# Reading a nanobody interface on an Elizabethkingia DKNYY protein

A loop histidine, with a cluster of aromatic side chains nearby, was the landmark of this site on a DKNYY domain-containing protein from Elizabethkingia anophelis. The binder was a 126-residue nanobody, numbered here sequentially along its chain. All structures and outcomes below were computed, not measured.

Target sequence: MMHQTFYFSDGSSADGTTQISSGYAKDKHQVYCYDHTGKVKILKGADPKTFVSCNNGKFAKDSRYIYYYFHQIKKADPKTWKLLDLEEGYSCDAKHAFRFKTCLKNTDIATLSIYEFTDKEGYTTKFLKDKNGLFDLDGTRITEDKLKKDYA

Starting nanobody: QVQLVESGGGLVQAGGSLRLSCAVSGRSLSNYNMGWFRQAPGKEREFVATILPAVDETLYADSVKGRFTISRDTAKNMVFLQMNSLKIEDTALYYCAVGSPDTIINIRGAERYHYWGQGTQVTVSS

Here is the predicted structure of the unmutated complex.
Amino acid sequence: MMHQTFYFSDGSSADGTTQISSGYAKDKHQVYCYDHTGKVKILKGADPKTFVSCNNGKFAKDSRYIYYYFHQIKKADPKTWKLLDLEEGYSCDAKHAFRFKTCLKNTDIATLSIYEFTDKEGYTTKFLKDKNGLFDLDGTRITEDKLKKDYA
Amino acid sequence: QVQLVESGGGLVQAGGSLRLSCAVSGRSLSNYNMGWFRQAPGKEREFVATILPAVDETLYADSVKGRFTISRDTAKNMVFLQMNSLKIEDTALYYCAVGSPDTIINIRGAERYHYWGQGTQVTVSS
């Protein structure tokens, strides 16, 4: 198995690492990632043996956790976790729905779906929906009428 | 439509403070990245600060670090920039900007931001 040097956005490298994606690399002991400052950090708690990138490197998982960039997604169960929408950061497991690293409260996973609204300028915003209605982007309930008014 | 309106600019002596506000109307942007940029006459627009709710982080330009603080009021759909220890070189037109919550990479780049205000002038005198 060949090692490739992981190059960070500032041109520095992490010697002896294997690049997983544009934002992640690993060696035998640790997983490395970019943080929001563009610096390379050790991804604390990550298991390099089982660590894999999910869909363009924004999400990742190992046997214990799901990650969004340099953060663990609390409460997410990697055994049942799946990505619902990469660009808007929606995911779920058997018990919870998430937006990015945030767990959404009181979601009915069995009826969960994506609701799309495209405004006049052509921007599409994606919302979570279950049998009990819509969630605004902050995870609170919102009516369809208010959503269409707010995002018009 | 989505509109960003900055306020709180003005004339202030070096060493003084100002607080800029940006009110967002037309939609809720509770998890969108919100930032401040500035442009002095004859110069390119430069990054000042951003708040990244999706990852619970902030980022500052080195030139303002320790002097400026970005914050937000989610319920009022507002973002703020507290500017302390102002210097003459802080004189610029300050823009509020909002970008997609789906990225934190290269977030200093203006191209990451979809909506922009018209700016509020900050002038720092000796």

That histidine was the target's H36, which met the nanobody's CDR2 and CDR3, as did the aromatic stretch from Y68 to H71. CDR1 lay against another patch, around the target's L137 and Y151. Each variant was made from the baseline, meaning the best design up to that point, and compared with it.

## 1. I104S

The nanobody's I104, in CDR3, packed against the target's H36, Y69 and F70. Replacing it with serine was computed to be strongly unfavorable, and the baseline stayed.

The variant could not be placed on the target with confidence. Serine is small and polar, so it probably left uncovered the ring faces that isoleucine had shielded from water.

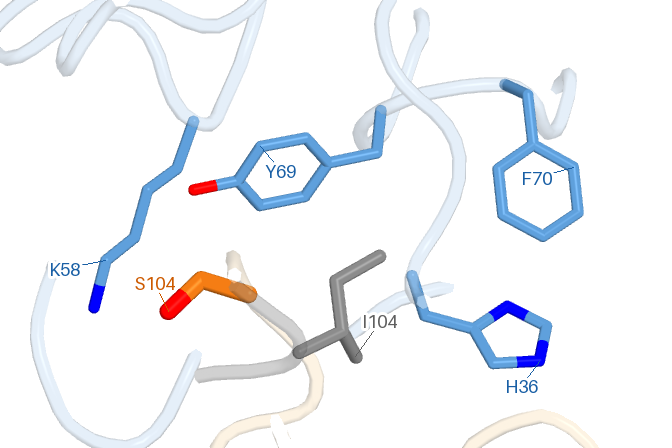
I104S beside the target's H36, K58, Y69 and F70, with the old side chain gray, the new one orange and target residues blue. Only one of the repeated predictions is pictured each time, with dashes for its possible hydrogen bonds; some don't hold up in repeat predictions, and the text doesn't count them.

## 2. V55Y, T58H and R108T

In CDR2, V55 lay against the target's Y68 and H71, with a backbone hydrogen bond to H71, while T58 bonded through its backbone to the target's H36. In CDR3, R108 hydrogen-bonded to the backbone of the target's T37. The calculation heavily disfavored the combination, which was dropped.

No reliable binding mode emerged. Tyrosine may have been too bulky for valine's space, but no single replacement could be blamed.

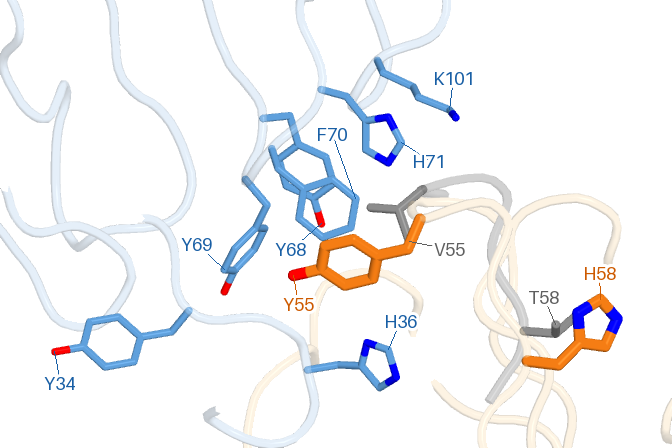
V55Y and T58H with nearby target residues, including H36, Y68 and H71.

## 3. Y32E, P101I and Y115L

Y32 in CDR1 rested on the target's L137. In CDR3, P101 rested on the target's F100, and Y115 grazed its Y123. This variant was predicted to bind more weakly and was set aside.

Its placement was uncertain. Glutamate would be a poor partner for a leucine, and isoleucine might have crowded F100, though neither idea was tested separately.

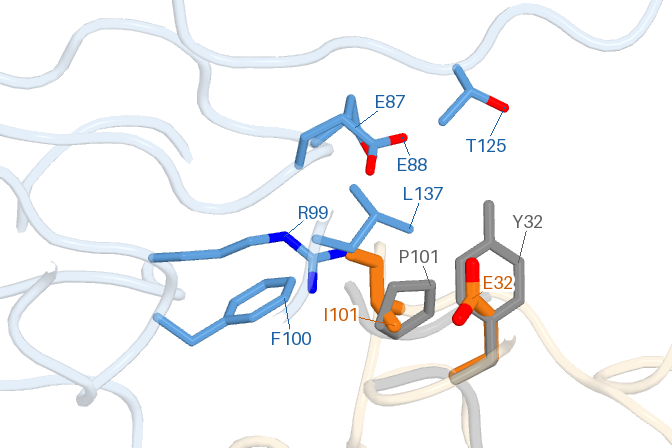
P101I and Y32E laid onto the baseline's pose, near target residues including F100 and L137.

## 4. D56E and I104F

D56 in CDR2 only brushed the target's K101, whereas I104 sat among the target's H36, Y69 and F70. Together, the replacements were predicted to destabilize the complex severely, so neither was kept.

The modelling found no dependable pose. Phenylalanine is hydrophobic like isoleucine, but its broad, rigid ring may not have fitted the same space. The longer acid at 56 could also have contributed.

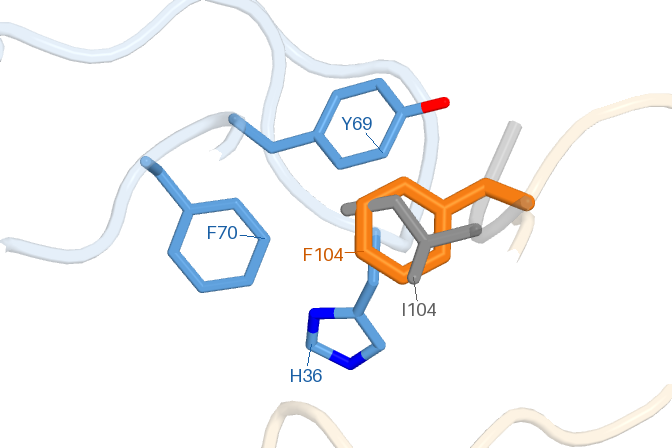
I104F among the target's H36, Y69 and F70.

## 5. D56Y

Here D56, with its glancing contact to the target's K101, was replaced alone. Tyrosine was computed to be highly unfavorable, leaving the starting design as the baseline.

No convincing complex was obtained, and so light a contact did not explain the result. Aspartate may have helped shape CDR2, which would also fit the outcome with glutamate in variant 4.

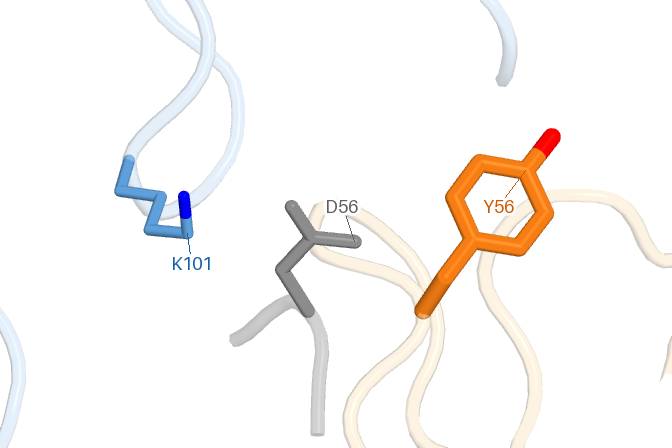
D56Y laid onto the baseline's pose, beside the target's K101.

## 6. P101A

P101 in CDR3 packed against the target's F100. With alanine there, the nanobody was predicted to bind more tightly, and this became the baseline.

Alanine kept the F100 contact, and the nanobody's N31 gained one with the target's L137. Removing proline's ring frees the backbone while adding no bulk, which may have let the loops settle more comfortably.

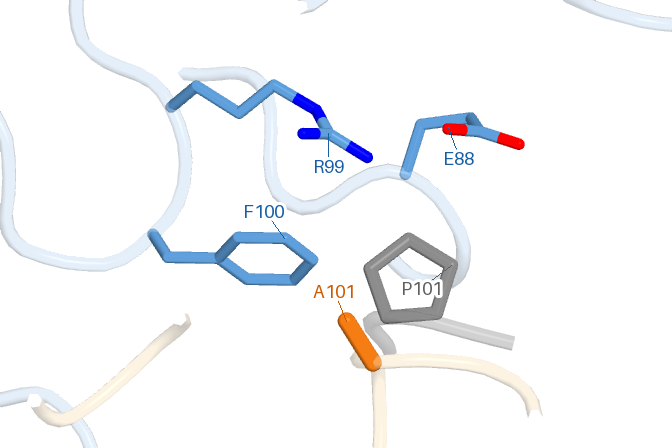
P101A near the target's E88, R99 and F100.

## 7. A101P and D102N

A101 touched the target's F100. Its neighbor D102 now formed a salt bridge with the target's K58, made backbone hydrogen bonds to K58 and Y69, and packed against E87 and F100. Restoring proline while changing the acid to an amide was strongly disfavored by the calculation, and the baseline held.

The resulting pose was too uncertain to read. The variant undid the previous gain, and asparagine could not form a salt bridge, so both replacements plausibly cost something.

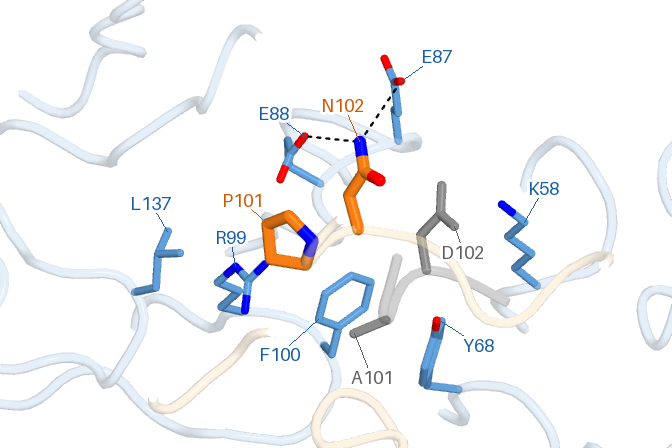
D102N and A101P with surrounding target residues, including K58, E87 and F100.

## 8. A54V and V55I

In CDR2, A54 leaned on the target's F100, and V55 on its Y68 and H71, with a backbone bond to H71. Enlarging both was predicted to weaken binding, and the pair was discarded.

V54 additionally reached the target's Y68, and I55 reached H36 and F70. However, the backbone bond disappeared, and the nanobody's D56, E57 and L59 lost packing against the target's K101, F70 and H36, respectively. The extra bulk seemed to gain local contact by displacing the rest of the loop.

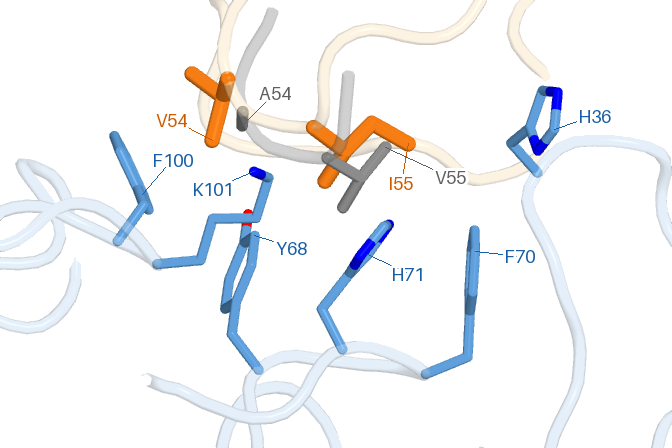
V55I and A54V against the target's H36, Y68, F70, H71, F100 and K101.

## 9. S30K, R108V and G109R

S30 in CDR1 made only marginal contact with the target's D138. In CDR3, R108 bonded to the backbone of the target's T37, and G109 had no consistent partner. The set was predicted to stabilize the complex and was carried forward whole.

K30 formed a salt bridge with the target's D136 and packed against D136 and L137. V108 just skimmed T37, while R109 found no lasting contact. The pose also shifted: the nanobody's E57 gained a hydrogen bond to the target's H36, and V55 traded its backbone bond to H71 for packing on the target's K101. Lysine beside an acidic loop was an appealing explanation, but its contribution was not isolated.

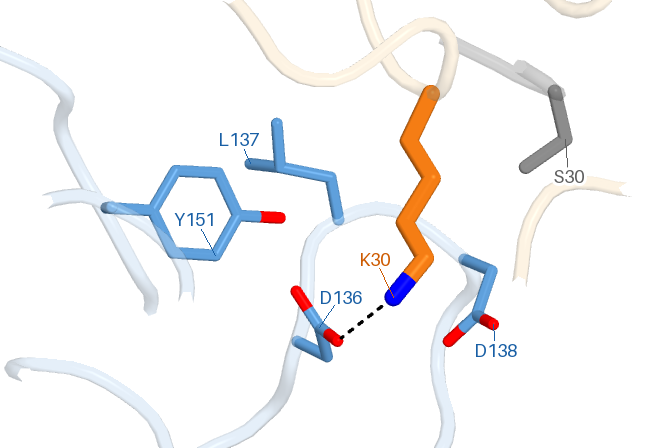
S30K near the target's D136, L137, D138 and Y151.

## 10. S28N and N31L

In CDR1, S28 lay against the target's Y151, while N31 hydrogen-bonded to the target's R99 and touched L137. The calculation favored the double replacement, making it the new baseline.

N28 kept the Y151 contact and bonded to the backbone of the target's D150. L31 gave up the R99 bond but packed against both Y123 and L137, a sensible setting for a hydrophobic side chain. The nanobody's K30 added a salt bridge to the target's D138, although D102 lost its backbone bond to Y69. CDR1 probably fitted better overall, with the credit belonging to the pair.

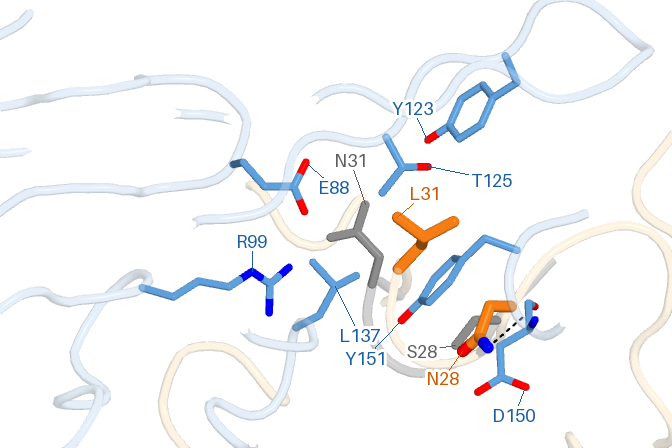
N31L and S28N with target residues including R99, Y123, L137, D150 and Y151.

## 11. Y32F

By this stage, the nanobody's Y32 had no persistent contact with the target. Removing its hydroxyl was computed to be essentially neutral, and tyrosine was retained.

Phenylalanine did not engage the target either, so the hydroxyl apparently mattered little in this pose.

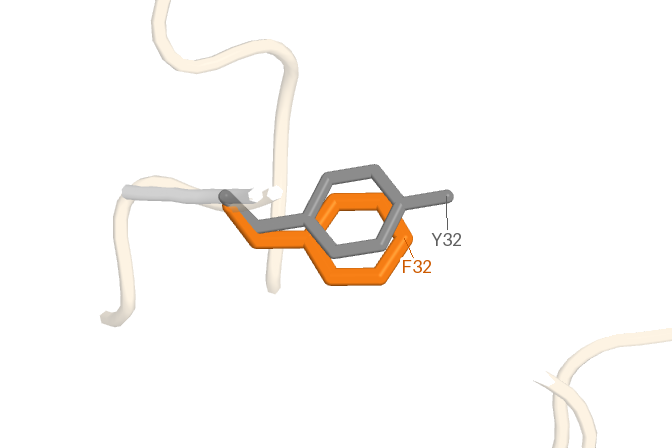
Y32F, with no target residue close enough to be drawn.

## 12. L52S

L52 in CDR2 packed against the target's H36. The serine variant was predicted to bind far more weakly and was not kept.

S52 no longer held onto the target. The nanobody's E57 also lost its hydrogen bond to H36, and I104 lost both its packing and its backbone bond there. Leucine therefore seemed to support a whole network around the histidine, spanning CDR2 and CDR3.

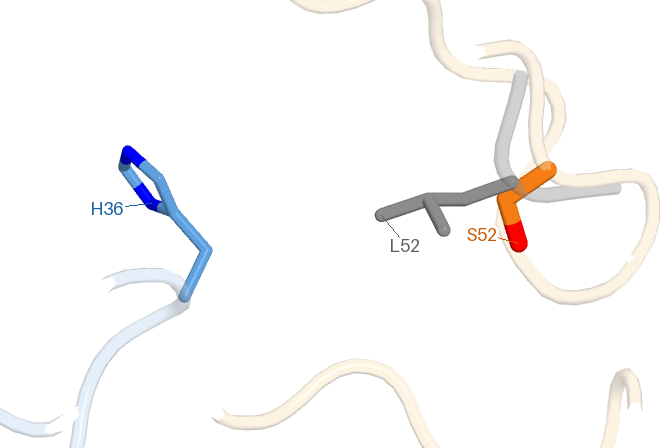
L52S beside the target's H36.

## 13. L31P

L31 in CDR1 sat against the target's Y123 and L137. Proline was computed to be unfavorable, so leucine remained.

P31 touched L137 but not Y123. The nanobody's K30 lost its L137 packing and D138 salt bridge, and D102 lost its salt bridge to the target's K58. A new backbone bond from V55 to the target's K101 evidently did not compensate. Proline's shorter reach and constrained backbone probably unsettled CDR1.

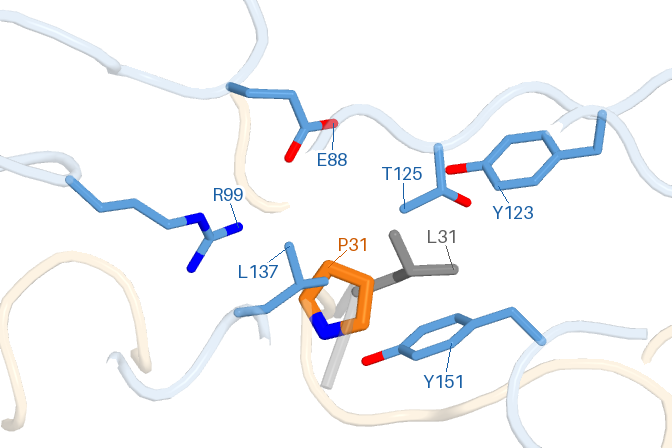
L31P with target residues including Y123, L137 and Y151.

## 14. D102G, T103S and I104V

In CDR3, D102 held the target's K58 through a salt bridge and a backbone bond, and T103 hydrogen-bonded to the target's Y69. I104 packed against H36, Y68, Y69 and F70, with a backbone bond to H36. Shrinking all three was predicted to destabilize the complex greatly, and the baseline was unchanged.

G102 left K58 and made a backbone bond to the target's Y68, which S103 scarcely touched. V104 kept Y68 and Y69 but lost H36 and F70. The loop had probably become too small and flexible to fill the site, though the losses could not be apportioned.

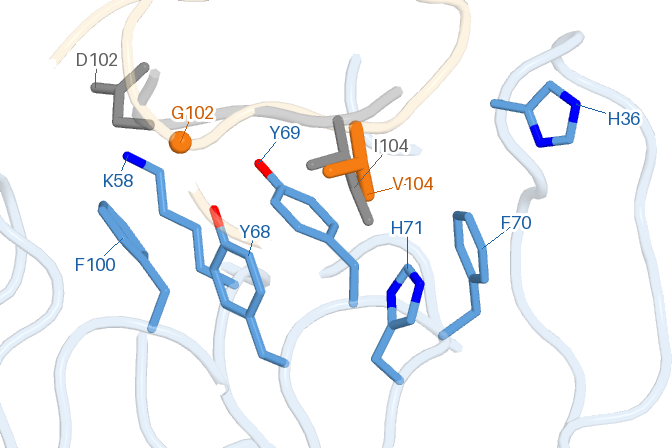
I104V and D102G with target residues including H36, K58, Y68, Y69 and F70.

## 15. L52K and L59A

Both of these CDR2 leucines packed against the target's H36. Exchanging them for lysine and alanine was sharply disfavored by the calculation, and both leucines stayed.

No trustworthy arrangement of the complex was found. A charged side chain at 52 and a shortened one at 59 likely removed much of the histidine's nonpolar cover, in line with L52S.

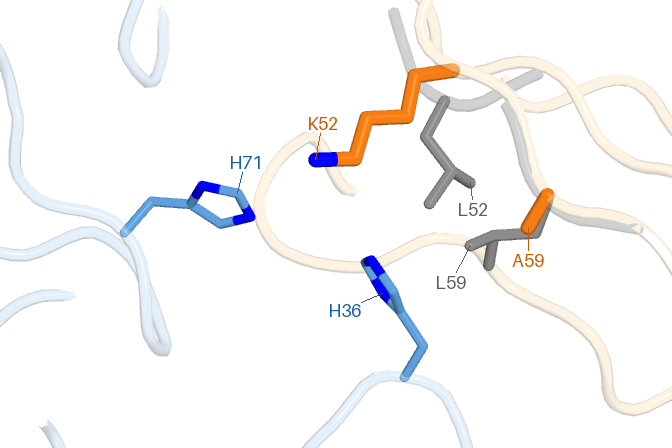
L52K and L59A laid onto the baseline's pose, near the target's H36 and H71.

## 16. R27E, D102E and I104R

R27 in CDR1 lay against the target's Y123. In CDR3, D102 paired with the target's K58, and I104 nestled between H36 and the Y68 to F70 stretch. Predicted binding was much weaker with these replacements, and none was adopted.

The nanobody's position on the target was left unresolved. Arginine at 104 would bring charge into a snug aromatic site, glutamate at 102 would lengthen the reach of the acid, and R27E reversed a charge. Any of these could have contributed.

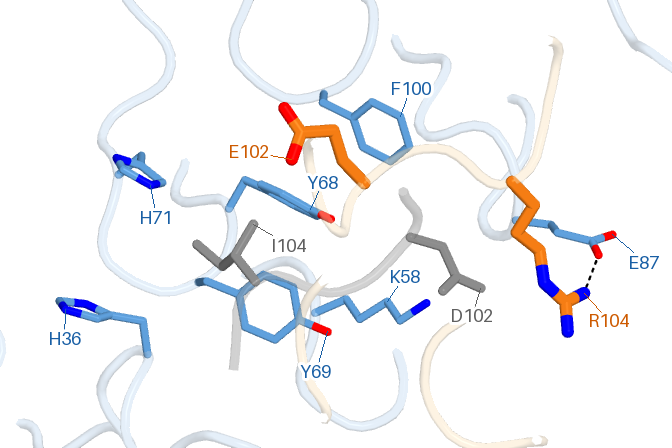
D102E and I104R with target residues including H36, K58, Y68, Y69 and E87.

## 17. L52I, V55A and R112Q

In CDR2, L52 contacted the target's H36, and V55 contacted its Y68, H71 and K101. R112 in CDR3 had no regular partner. The combination was computed to be very unfavorable and was rejected.

I52 hardly reached H36, A55 exchanged its packing for a backbone bond to the target's K101, and Q112 stayed unengaged. In CDR1, R27 lost the target's Y123, and K30 lost L137 and D138. Isoleucine branches closer to the backbone than leucine, so altered shape at 52 and lost volume at 55 may together have loosened the fit.

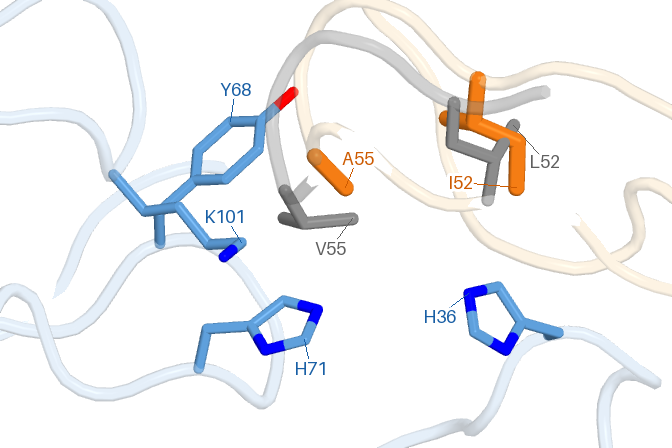
V55A and L52I near the target's H36, Y68, H71 and K101.

## The resulting design and what the target wanted

The best design overall was variant 10, carrying S28N, S30K, N31L, P101A, R108V and G109R. It was predicted to bind far more tightly than the starting nanobody, with a confidently modelled interface.

Final nanobody: QVQLVESGGGLVQAGGSLRLSCAVSGRNLKLYNMGWFRQAPGKEREFVATILPAVDETLYADSVKGRFTISRDTAKNMVFLQMNSLKIEDTALYYCAVGSADTIINIVRAERYHYWGQGTQVTVSS

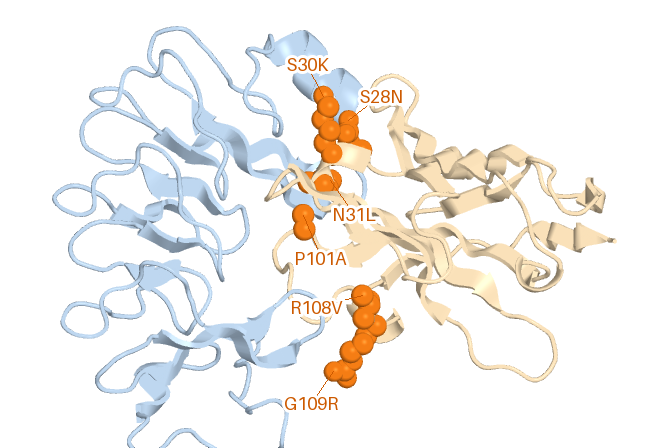
The whole final complex, with the target pale blue, the nanobody pale orange and side chains that differ from the start as orange spheres.

The predictions favored well-fitted aliphatic side chains around the target's H36 and its Y68 to H71 stretch: L52, V55, L59 and I104 on the nanobody. The evidence was clearest for L52 and I104, where serine alone was very costly. Hydrogen bonds to H36 from the nanobody's E57 and the backbones of I104, N106 and I107 completed this core. Nearby, the calculations preferred alanine to proline at 101 and kept D102 facing the target's K58.

In CDR1, the favored design offered a positive charge at 30 for the target's D136 and D138, leucine at 31 for Y123 and L137, and asparagine at 28 for the backbone of D150. These arrived in groups, so their individual worth remained uncertain.

The predictions argued against serine at 52 or 104, proline at 31 and tyrosine at 56. Grouped replacements also cautioned against resizing 54, 55 or 104, putting charge at 52 or 104, and altering D102. Even where hydrophobic side chains were favored, their size and shape appeared to matter as much as their chemistry.